Scientist: The target is tRNA threonylcarbamoyladenosine biosynthesis protein TsaE from an Acidobacteriota bacterium.

Target sequence: MGEIFPEEVQTDSAAATRAWGSRLAGHLGAGSVVLLFGELGAGKTCLVKGIAAGLGLDPRRVHSPSFIMVNCYEGQPPLNHVDLYRLEEGEDFSDLGLEELFRGTGVTVVEWAERLPVQARPLPRWEIELEHAGADNRRLRLHILSAHQPFR

Starting minibinder: MSKEYKLTLKEMRRVKKGRKKLMREIVEKGDAKEVIDKYFDSAGAKFFMKIVLKAYGLEKYLGEDDQ

Co-folded model of the target and the binder:
């Protein structure tokens, strides 16, 4: 993270959301974890396609999982695309193996991160909130949380 | 033409639940491939177990292509 990346943007199309994701990927590296928050249709999968493109992967092969929890794409670095949509509230994170993905060398992007308990969210991490902003517009807010969290 | 691996919730739970036993057996035998192939038959589960080994610093038991 050498240069300042915009913490908030409004996009007016899927292409603009993908472009922002592709630029974000330039700041991601081995072991980066990106948590995505937002309602159905807010653009999370579109953003993942953009990130994938920025990592040198073919975005057309990135799809929302149906009954699949994780799609792993080999690359340098690999991309782990996690979708917690089907994880029911109250399920124990500890029996899913997500921490093993987070500790690995891939870029891990998590859709529906609201379902991940706060204590299970790794550090450092990138949090992105996606909101509808009327018509085809979306608002994206980036928060970067470092390993140097305040005491308590 | 990147390889991709699809991991189901069921596969991930199976791997997570069995990981301690499998890691112990892998260390004892000195070879991950034989043990992984014995316990799993799906490509997703096998791939995820390799991720688990790397997360625990046991990648030396994998073949060169998997490290």
């Amino acid at each position: 993270m050498g240069e300042i990346f915009p913490e908030e943007v409004q996009t007016d199309s899927a292409a603009a959301t993908r472009a922002w994701g592709s630029r974000l990927a330039g700041h991601l590296g081995a072991g980066s974890v990106v948590l995505l928050f937002g309602e159905l249709g807010a653009g999370k999968t579109c953003l993942v396609k953009g990130i994938a493109a920025g990592l040198g992967l073919d975005p057309r092969r990135v799809h929302s999982p149906s009954f699949i929890m994780v799609n792993c794409y080999e690359g340098q670095p690999p991309l782990n695309h996690v979708d917690l949509y089907r994880l029911e509230e109250g399920e124990d994170f500890s029996d899913l193996g997500l921490e093993e993905l987070f500790r690995g060398t891939g870029v891990t992007v998590v859709e529906w991160a609201e379902r991940l308990p706060v204590q299970a969210r790794p550090l450092p991490r990138w949090e992105i909130e996606l909101e509808h902003a009327g018509a085809d517009n979306r608002r994206l807010r980036l928060h970067i949380l470092s390993a140097h969290q305040p005491f308590r | 033409m990147s390889k991709e691996y699809k991991l189901t919730l069921k596969e991930m739970r199976r791997v997570k639940k069995g990981r301690k036993k499998l890691m112990r057996e892998i260390v004892e035998k000195g070879d991950a491939k034989e043990v992984i192939d014995k316990y799993f038959d799906s490509a997703g589960a096998k791939f995820f177990m390799k991720i688990v080994l790397k997360a625990y610093g046991l990648e030396k038991y994998l073949g060169e292509d998997d490290q």

Colleague: All structures and outcomes here come from computation, not from experimental measurement.

Scientist: The first round combines R13F and F47W. What do the original residues touch?

Colleague: Arg13, in the binder's first helix, forms salt bridges with the target's Glu91 and Asp95 and lies against Asp95 and Leu96. Phe47, in its third helix, rests on the target's Cys72. Computed binding drops sharply, with no reliable pose. Lost charge pairing or tryptophan's bulk could be responsible. The starting design remains the parent sequence.

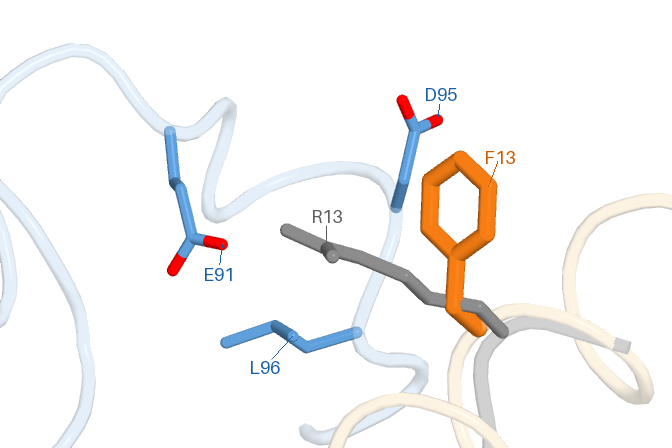
R13F near the target's Glu91, Asp95 and Leu96, with the old side chain gray, the new one orange and target residues blue. These views use one predicted model apiece and draw its polar contacts as dashes; the text follows the consensus of the predictions, so the two can differ.

Scientist: What about L7I with F47H?

Colleague: Leu7, in the binder's strand, makes backbone hydrogen bonds with the target's Met69 and Val70 and packs against Val70 and Cys72, which Phe47 also touches. The modelled interface improves, and this becomes the parent sequence. Ile7 keeps the backbone bonds but loses the packing, His47 still meets Cys72, and the binder's Tyr5 gains a hydrogen bond to the target's Glu74. Isoleucine's preference for strands may help, but neither mutation can be credited alone.

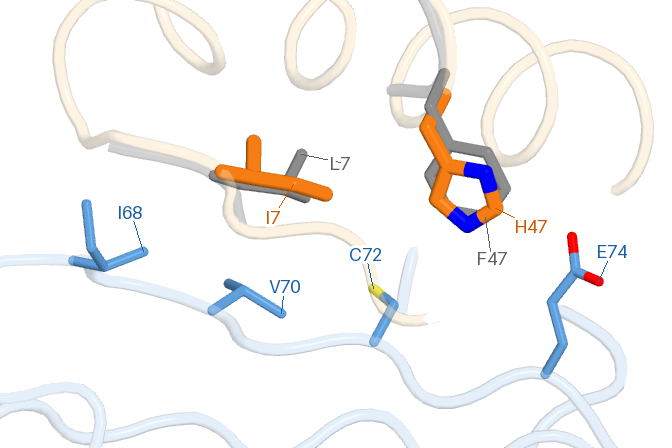
L7I and F47H beside the target's Ile68, Val70, Cys72 and Glu74.

Scientist: How do I7M and F48E fare together?

Colleague: Ile7 pairs with the target's strand, while Phe48, in the binder's third helix, covers the target's Gly97 and Leu101. The variant ranks far worse and has no dependable pose. A charge on that hydrophobic patch is plausibly costly, though methionine may also contribute.

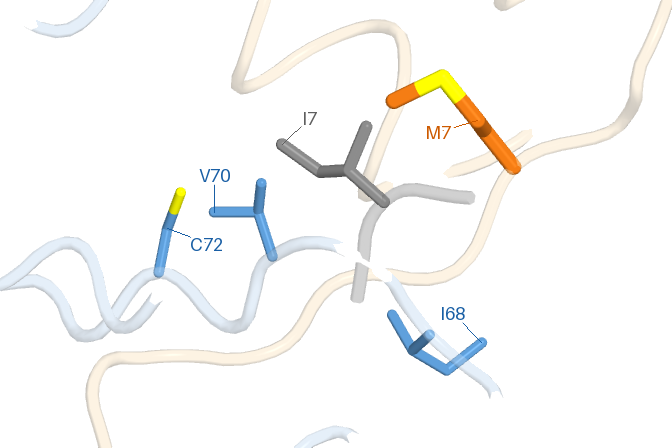
I7M overlaid on the earlier design's pose, near the target's Ile68, Val70 and Cys72.

Scientist: And A55V, further along the third helix?

Colleague: Ala55 touches the target's Glu100 and hydrogen bonds to Arg103 through its backbone. The mutation is predicted to boost binding, so it joins the parent sequence. Val55 loses that bond but packs against both residues, probably because its extra methyl groups reach the nonpolar stretches of their side chains.

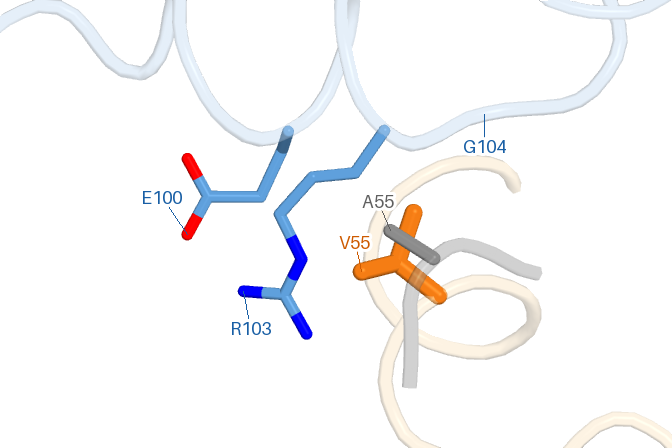
A55V with the target's Glu100, Arg103 and Gly104.

Scientist: What does I7P do?

Colleague: Ile7 supplies backbone hydrogen bonds to the target's Met69 and Val70. The modelled interface deteriorates severely, leaving no trustworthy pose. Proline lacks an amide hydrogen and constrains the backbone, so it likely disrupts the strand pairing.

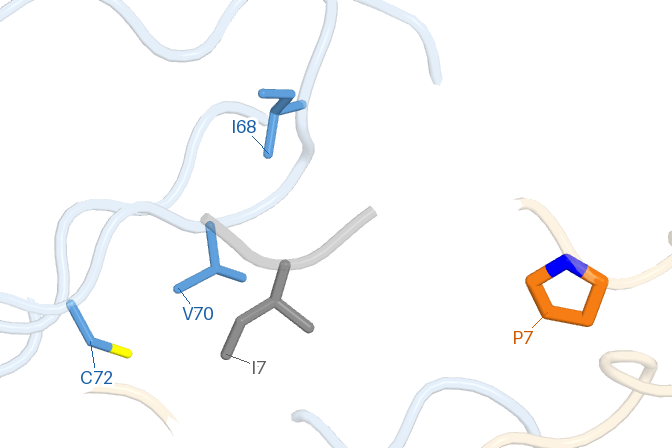
I7P superimposed on the earlier design's pose, beside the target's Ile68, Val70 and Cys72.

Scientist: Next is L9D with R13Y, both in the binder's first helix.

Colleague: Leu9 nestles among the target's Met69, Leu87 and Leu96. In the current parent sequence, Arg13 pairs with the target's Glu91 and touches Leu96. The combination is predicted to impair binding greatly, and no credible pose emerges. Aspartate would put a charge among greasy side chains, while tyrosine cannot form the salt bridge, so both are suspects.

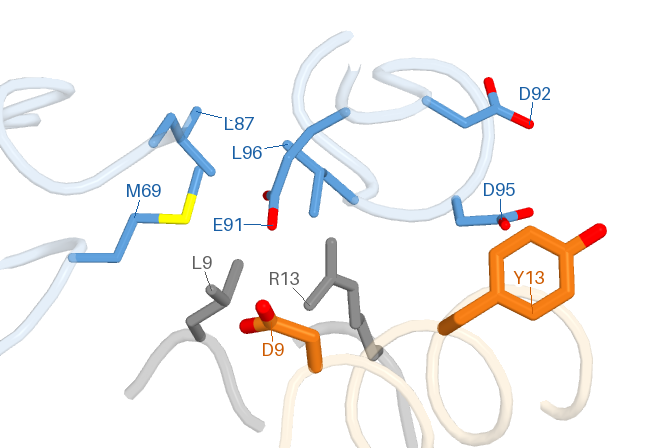
L9D and R13Y laid onto the earlier design's pose, with the target's Met69, Leu87, Glu91, Asp92, Asp95 and Leu96.

Scientist: What happens with K3R and E4S?

Colleague: Lys3, in the loop before the binder's strand, lies against the target's Glu74 and shares a backbone hydrogen bond with it. Glu4, in the strand, touches the target's Tyr73 and forms a salt bridge with Arg61. Computed binding is essentially unchanged, and the parent sequence stays. Arg3 preserves the Glu74 contacts, and Ser4 still touches Tyr73 without the salt bridge. That bridge seems dispensable, unless arginine offsets its loss.

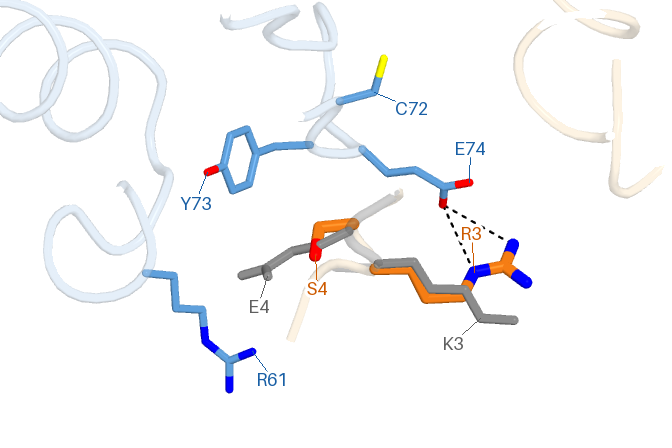
K3R and E4S near the target's Arg61, Cys72, Tyr73 and Glu74.

Scientist: How about V55L?

Colleague: Val55 sits against the target's Glu100 and Arg103. With leucine, the design ranks worse. Leu55 touches the same residues, but the binder's neighboring Tyr56 loses its hydrogen bond and packing with Glu100. The longer side chain may crowd that tyrosine, making valine the better fit.

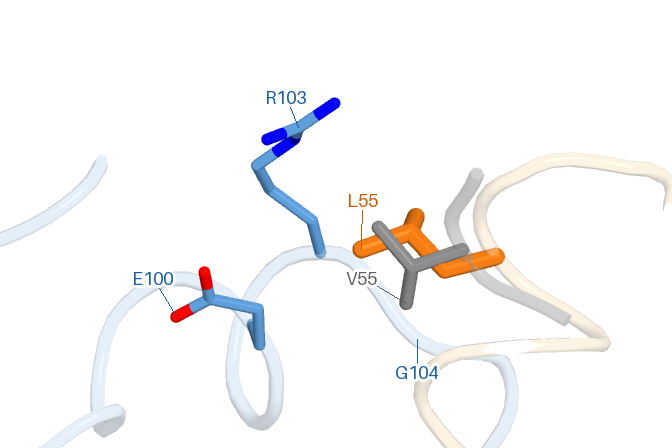
V55L beside the target's Glu100, Arg103 and Gly104.

Scientist: Suppose we pair I7E with Y56F.

Colleague: Ile7 bonds to the target's strand, and Tyr56 both packs on and hydrogen bonds to the target's Glu100. Computed binding goes down steeply, and the binder's placement becomes uncertain. Phenylalanine lacks the bonding hydroxyl, and glutamate brings charge near the target's Val70 and Cys72. Their effects cannot be separated.

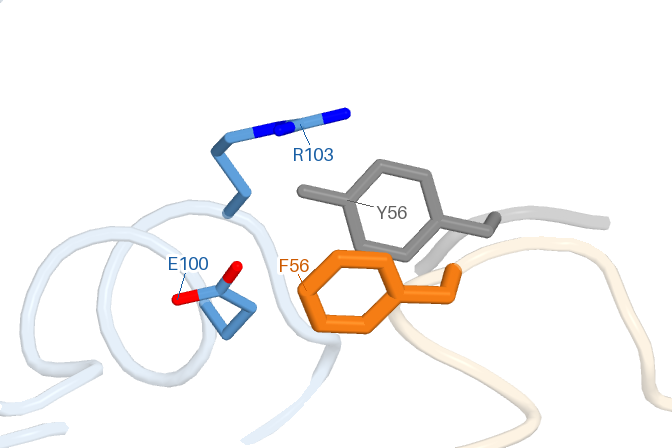
Y56F placed on the earlier design's pose, with the target's Glu100 and Arg103.

Scientist: What comes of K6E with M12I?

Colleague: Lys6, in the binder's strand, leans on the target's Ile68. Met12, in the first helix, spans the target's Met69, Val70, Leu96 and Gly97. The pair is predicted to diminish binding. Glu6 still touches Ile68, but Ile12 no longer reaches Val70 or Gly97. The binder's Ser2 also loses a backbone hydrogen bond to the target's Arg61, while its Arg13 and Lys16 lose packing on Leu96 and Gly97, respectively. Shorter, branched isoleucine may fill the site poorly, though the charge reversal could matter too.

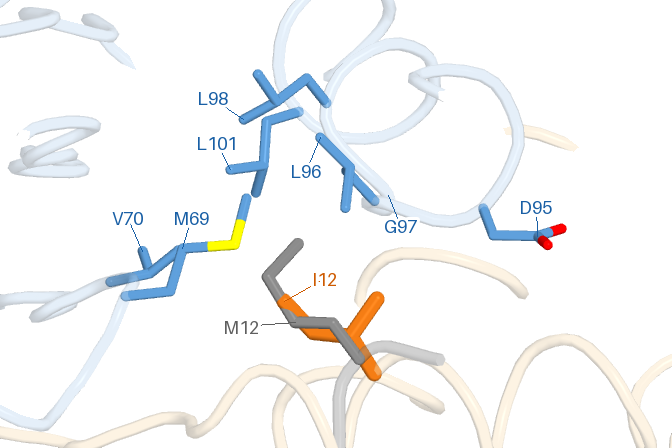
M12I among the target's Met69, Val70, Asp95, Leu96, Gly97, Leu98 and Leu101.

Scientist: And K3E together with I7K?

Colleague: Lys3 contacts the target's Glu74, and Ile7 pairs with its Met69 and Val70. This variant ranks much worse, without a convincing pose. Glu3 might repel Glu74, and lysine may suit the strand less well than isoleucine. Either could account for it.

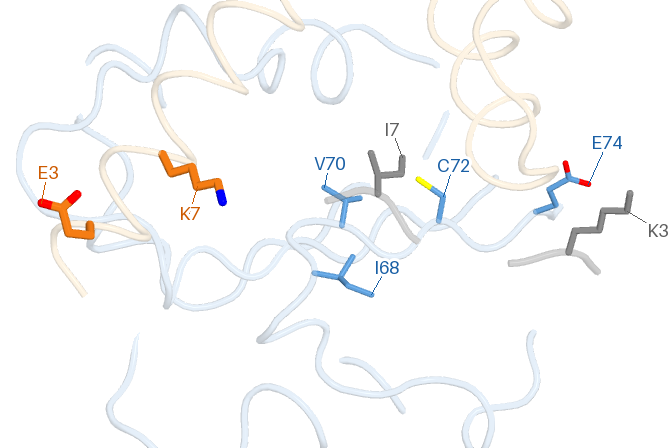
I7K and K3E mapped onto the earlier design's pose, near the target's Ile68, Val70, Cys72 and Glu74.

Scientist: What does K6T do by itself?

Colleague: Lys6 packs against the target's Ile68. The modelled interface deteriorates. Thr6 keeps that contact and adds a hydrogen bond to the target's Asn71, but the binder's Lys16 loses its salt bridge with the target's Glu99. The local contacts don't explain the decline, and an added hydrogen bond evidently guarantees no gain.

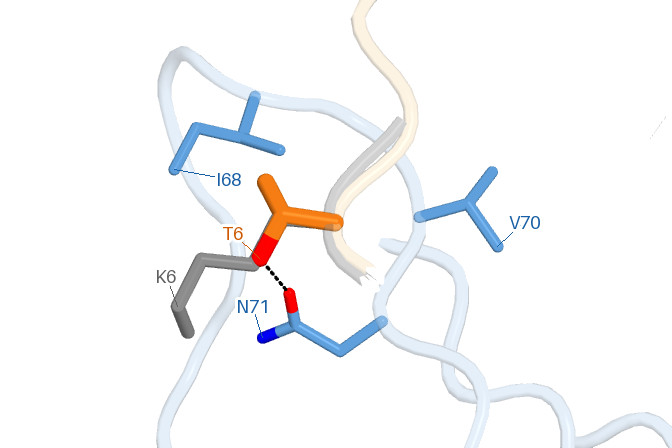
K6T with the target's Ile68, Val70 and Asn71.

Scientist: Now consider K6R with R13K.

Colleague: Lys6 touches the target's Ile68, while Arg13 bridges to Glu91 and rests on Leu96. The design ranks about level with the parent sequence, which is retained. Both replacements preserve those contacts, although the binder's Ser2 loses its bond to the target's Arg61. Either long, positive side chain appears to serve at these positions.

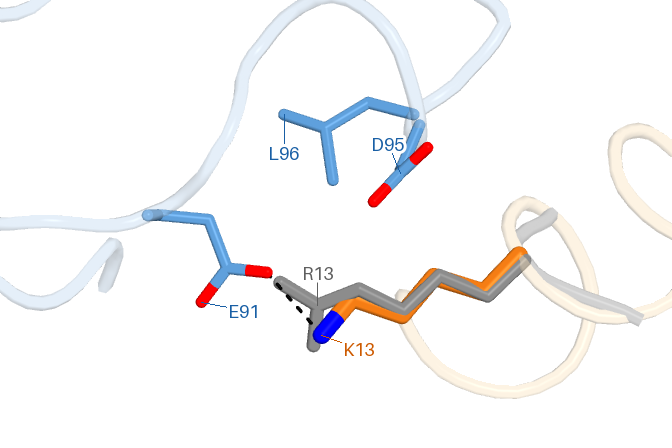
R13K near the target's Glu91, Asp95 and Leu96.

Scientist: What about K3Q alone?

Colleague: Lys3 has its backbone bond and packing with the target's Glu74. Predicted binding holds steady, and the mutation is not carried forward. Gln3 makes the same contacts, suggesting that a positive charge is unnecessary here.

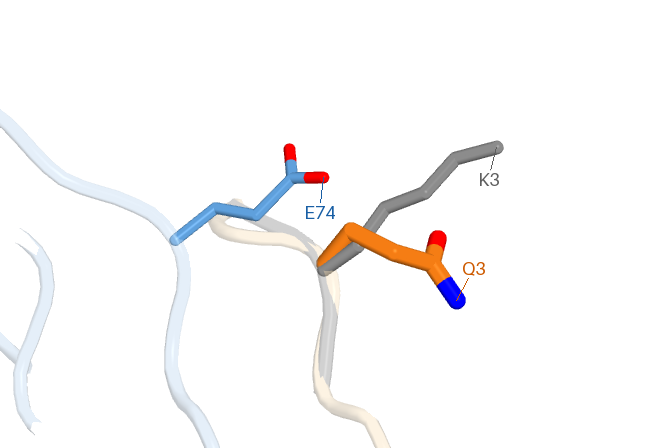
K3Q beside the target's Glu74.

Scientist: How does L9F turn out?

Colleague: Leu9 occupies the patch formed by the target's Met69, Leu87 and Leu96. Computed binding barely moves, so leucine stays. Phe9 keeps those contacts and reaches the target's Leu84, and the binder's Met12 gains contact with Leu101. However, Ile7 loses its backbone bond to Met69. Extra packing may be offset by poorer strand pairing.

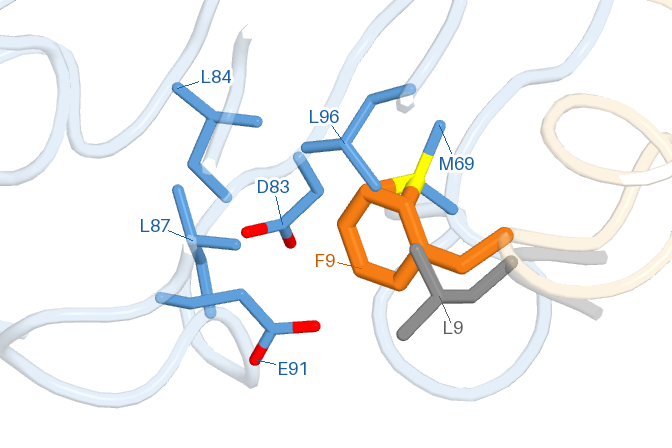
L9F among the target's Met69, Asp83, Leu84, Leu87, Glu91 and Leu96.

Scientist: And R13Y without a second mutation?

Colleague: Arg13 provides the salt bridge to the target's Glu91 and packing on Leu96. Tyrosine is predicted to impair binding. It gives up both contacts and lies against the target's Asp95 instead, consistent with this acidic area preferring a positive partner. The decline is milder than with L9D included, suggesting that aspartate contributed substantially to that earlier loss.

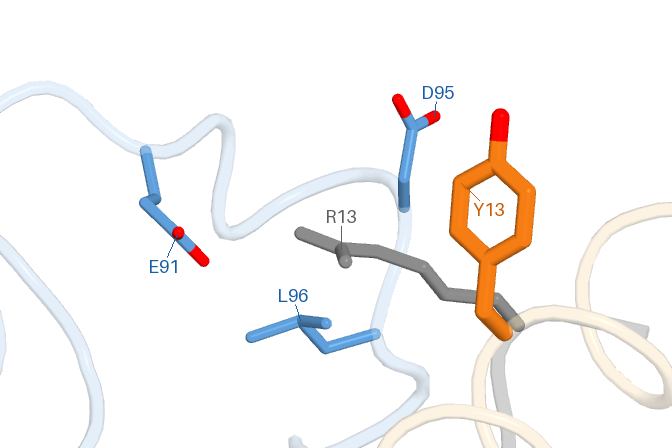
R13Y with the target's Glu91, Asp95 and Leu96.

Scientist: What is the effect of Y5L?

Colleague: Tyr5, in the binder's strand, makes a backbone hydrogen bond with the target's Cys72, and both packs on and hydrogen bonds to Glu74. Computed binding goes down. Leu5 keeps only the backbone bond. The binder's Lys3 also loses packing on Glu74, and Glu4 its salt bridge with Arg61. New contacts, from Glu4 to the target's Asn71 and from Ile7 to Cys72, apparently fail to compensate. Tyrosine's ring and hydroxyl probably help secure this end of the strand.

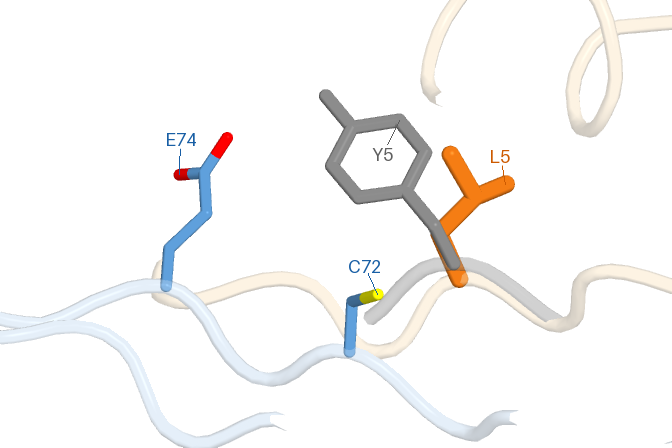
Y5L near the target's Cys72 and Glu74.

Scientist: Which design comes out best overall?

Colleague: The parent sequence carrying L7I, F47H and A55V. It ranks far better than the start, and its interface is predicted with confidence.

Final sequence: MSKEYKITLKEMRRVKKGRKKLMREIVEKGDAKEVIDKYFDSAGAKHFMKIVLKVYGLEKYLGEDDQ

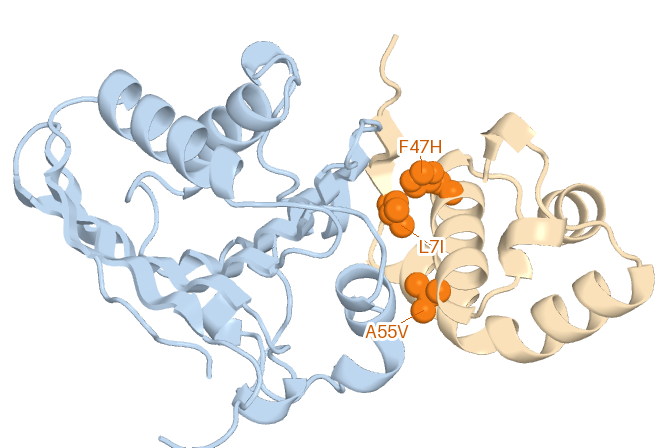
The whole final complex, with the target pale blue, the binder pale orange and side chains that differ from the start as orange spheres.

Scientist: So what does this target want from a binder?

Colleague: The predictions favor a strand paired with the target's Met69, Val70 and Cys72, with tyrosine at binder position 5, a long positive residue at 6 and isoleucine at 7. Position 3 tolerates lysine, arginine or glutamine.

They also favor hydrophobic cover for the target's Met69, Leu87, Leu96, Gly97 and Leu101, supplied by leucine or phenylalanine at binder position 9, methionine at 12, and Phe48 and Ile51. Positive side chains at 13, 16 and 19 meet the target's Glu91, Glu99 and Glu100, though only position 13 is varied here. In the binder's third helix, His47 touches the target's Cys72, while Val52, Val55 and Tyr56 gather around Glu100, with compact valine preferred at 55.

The single mutations argue against leucine at binder positions 5 and 55, threonine at 6, proline at 7 and tyrosine at 13. Charges at 7, 9 and 48 also look unfavorable in the predictions, although that evidence comes only from paired mutations.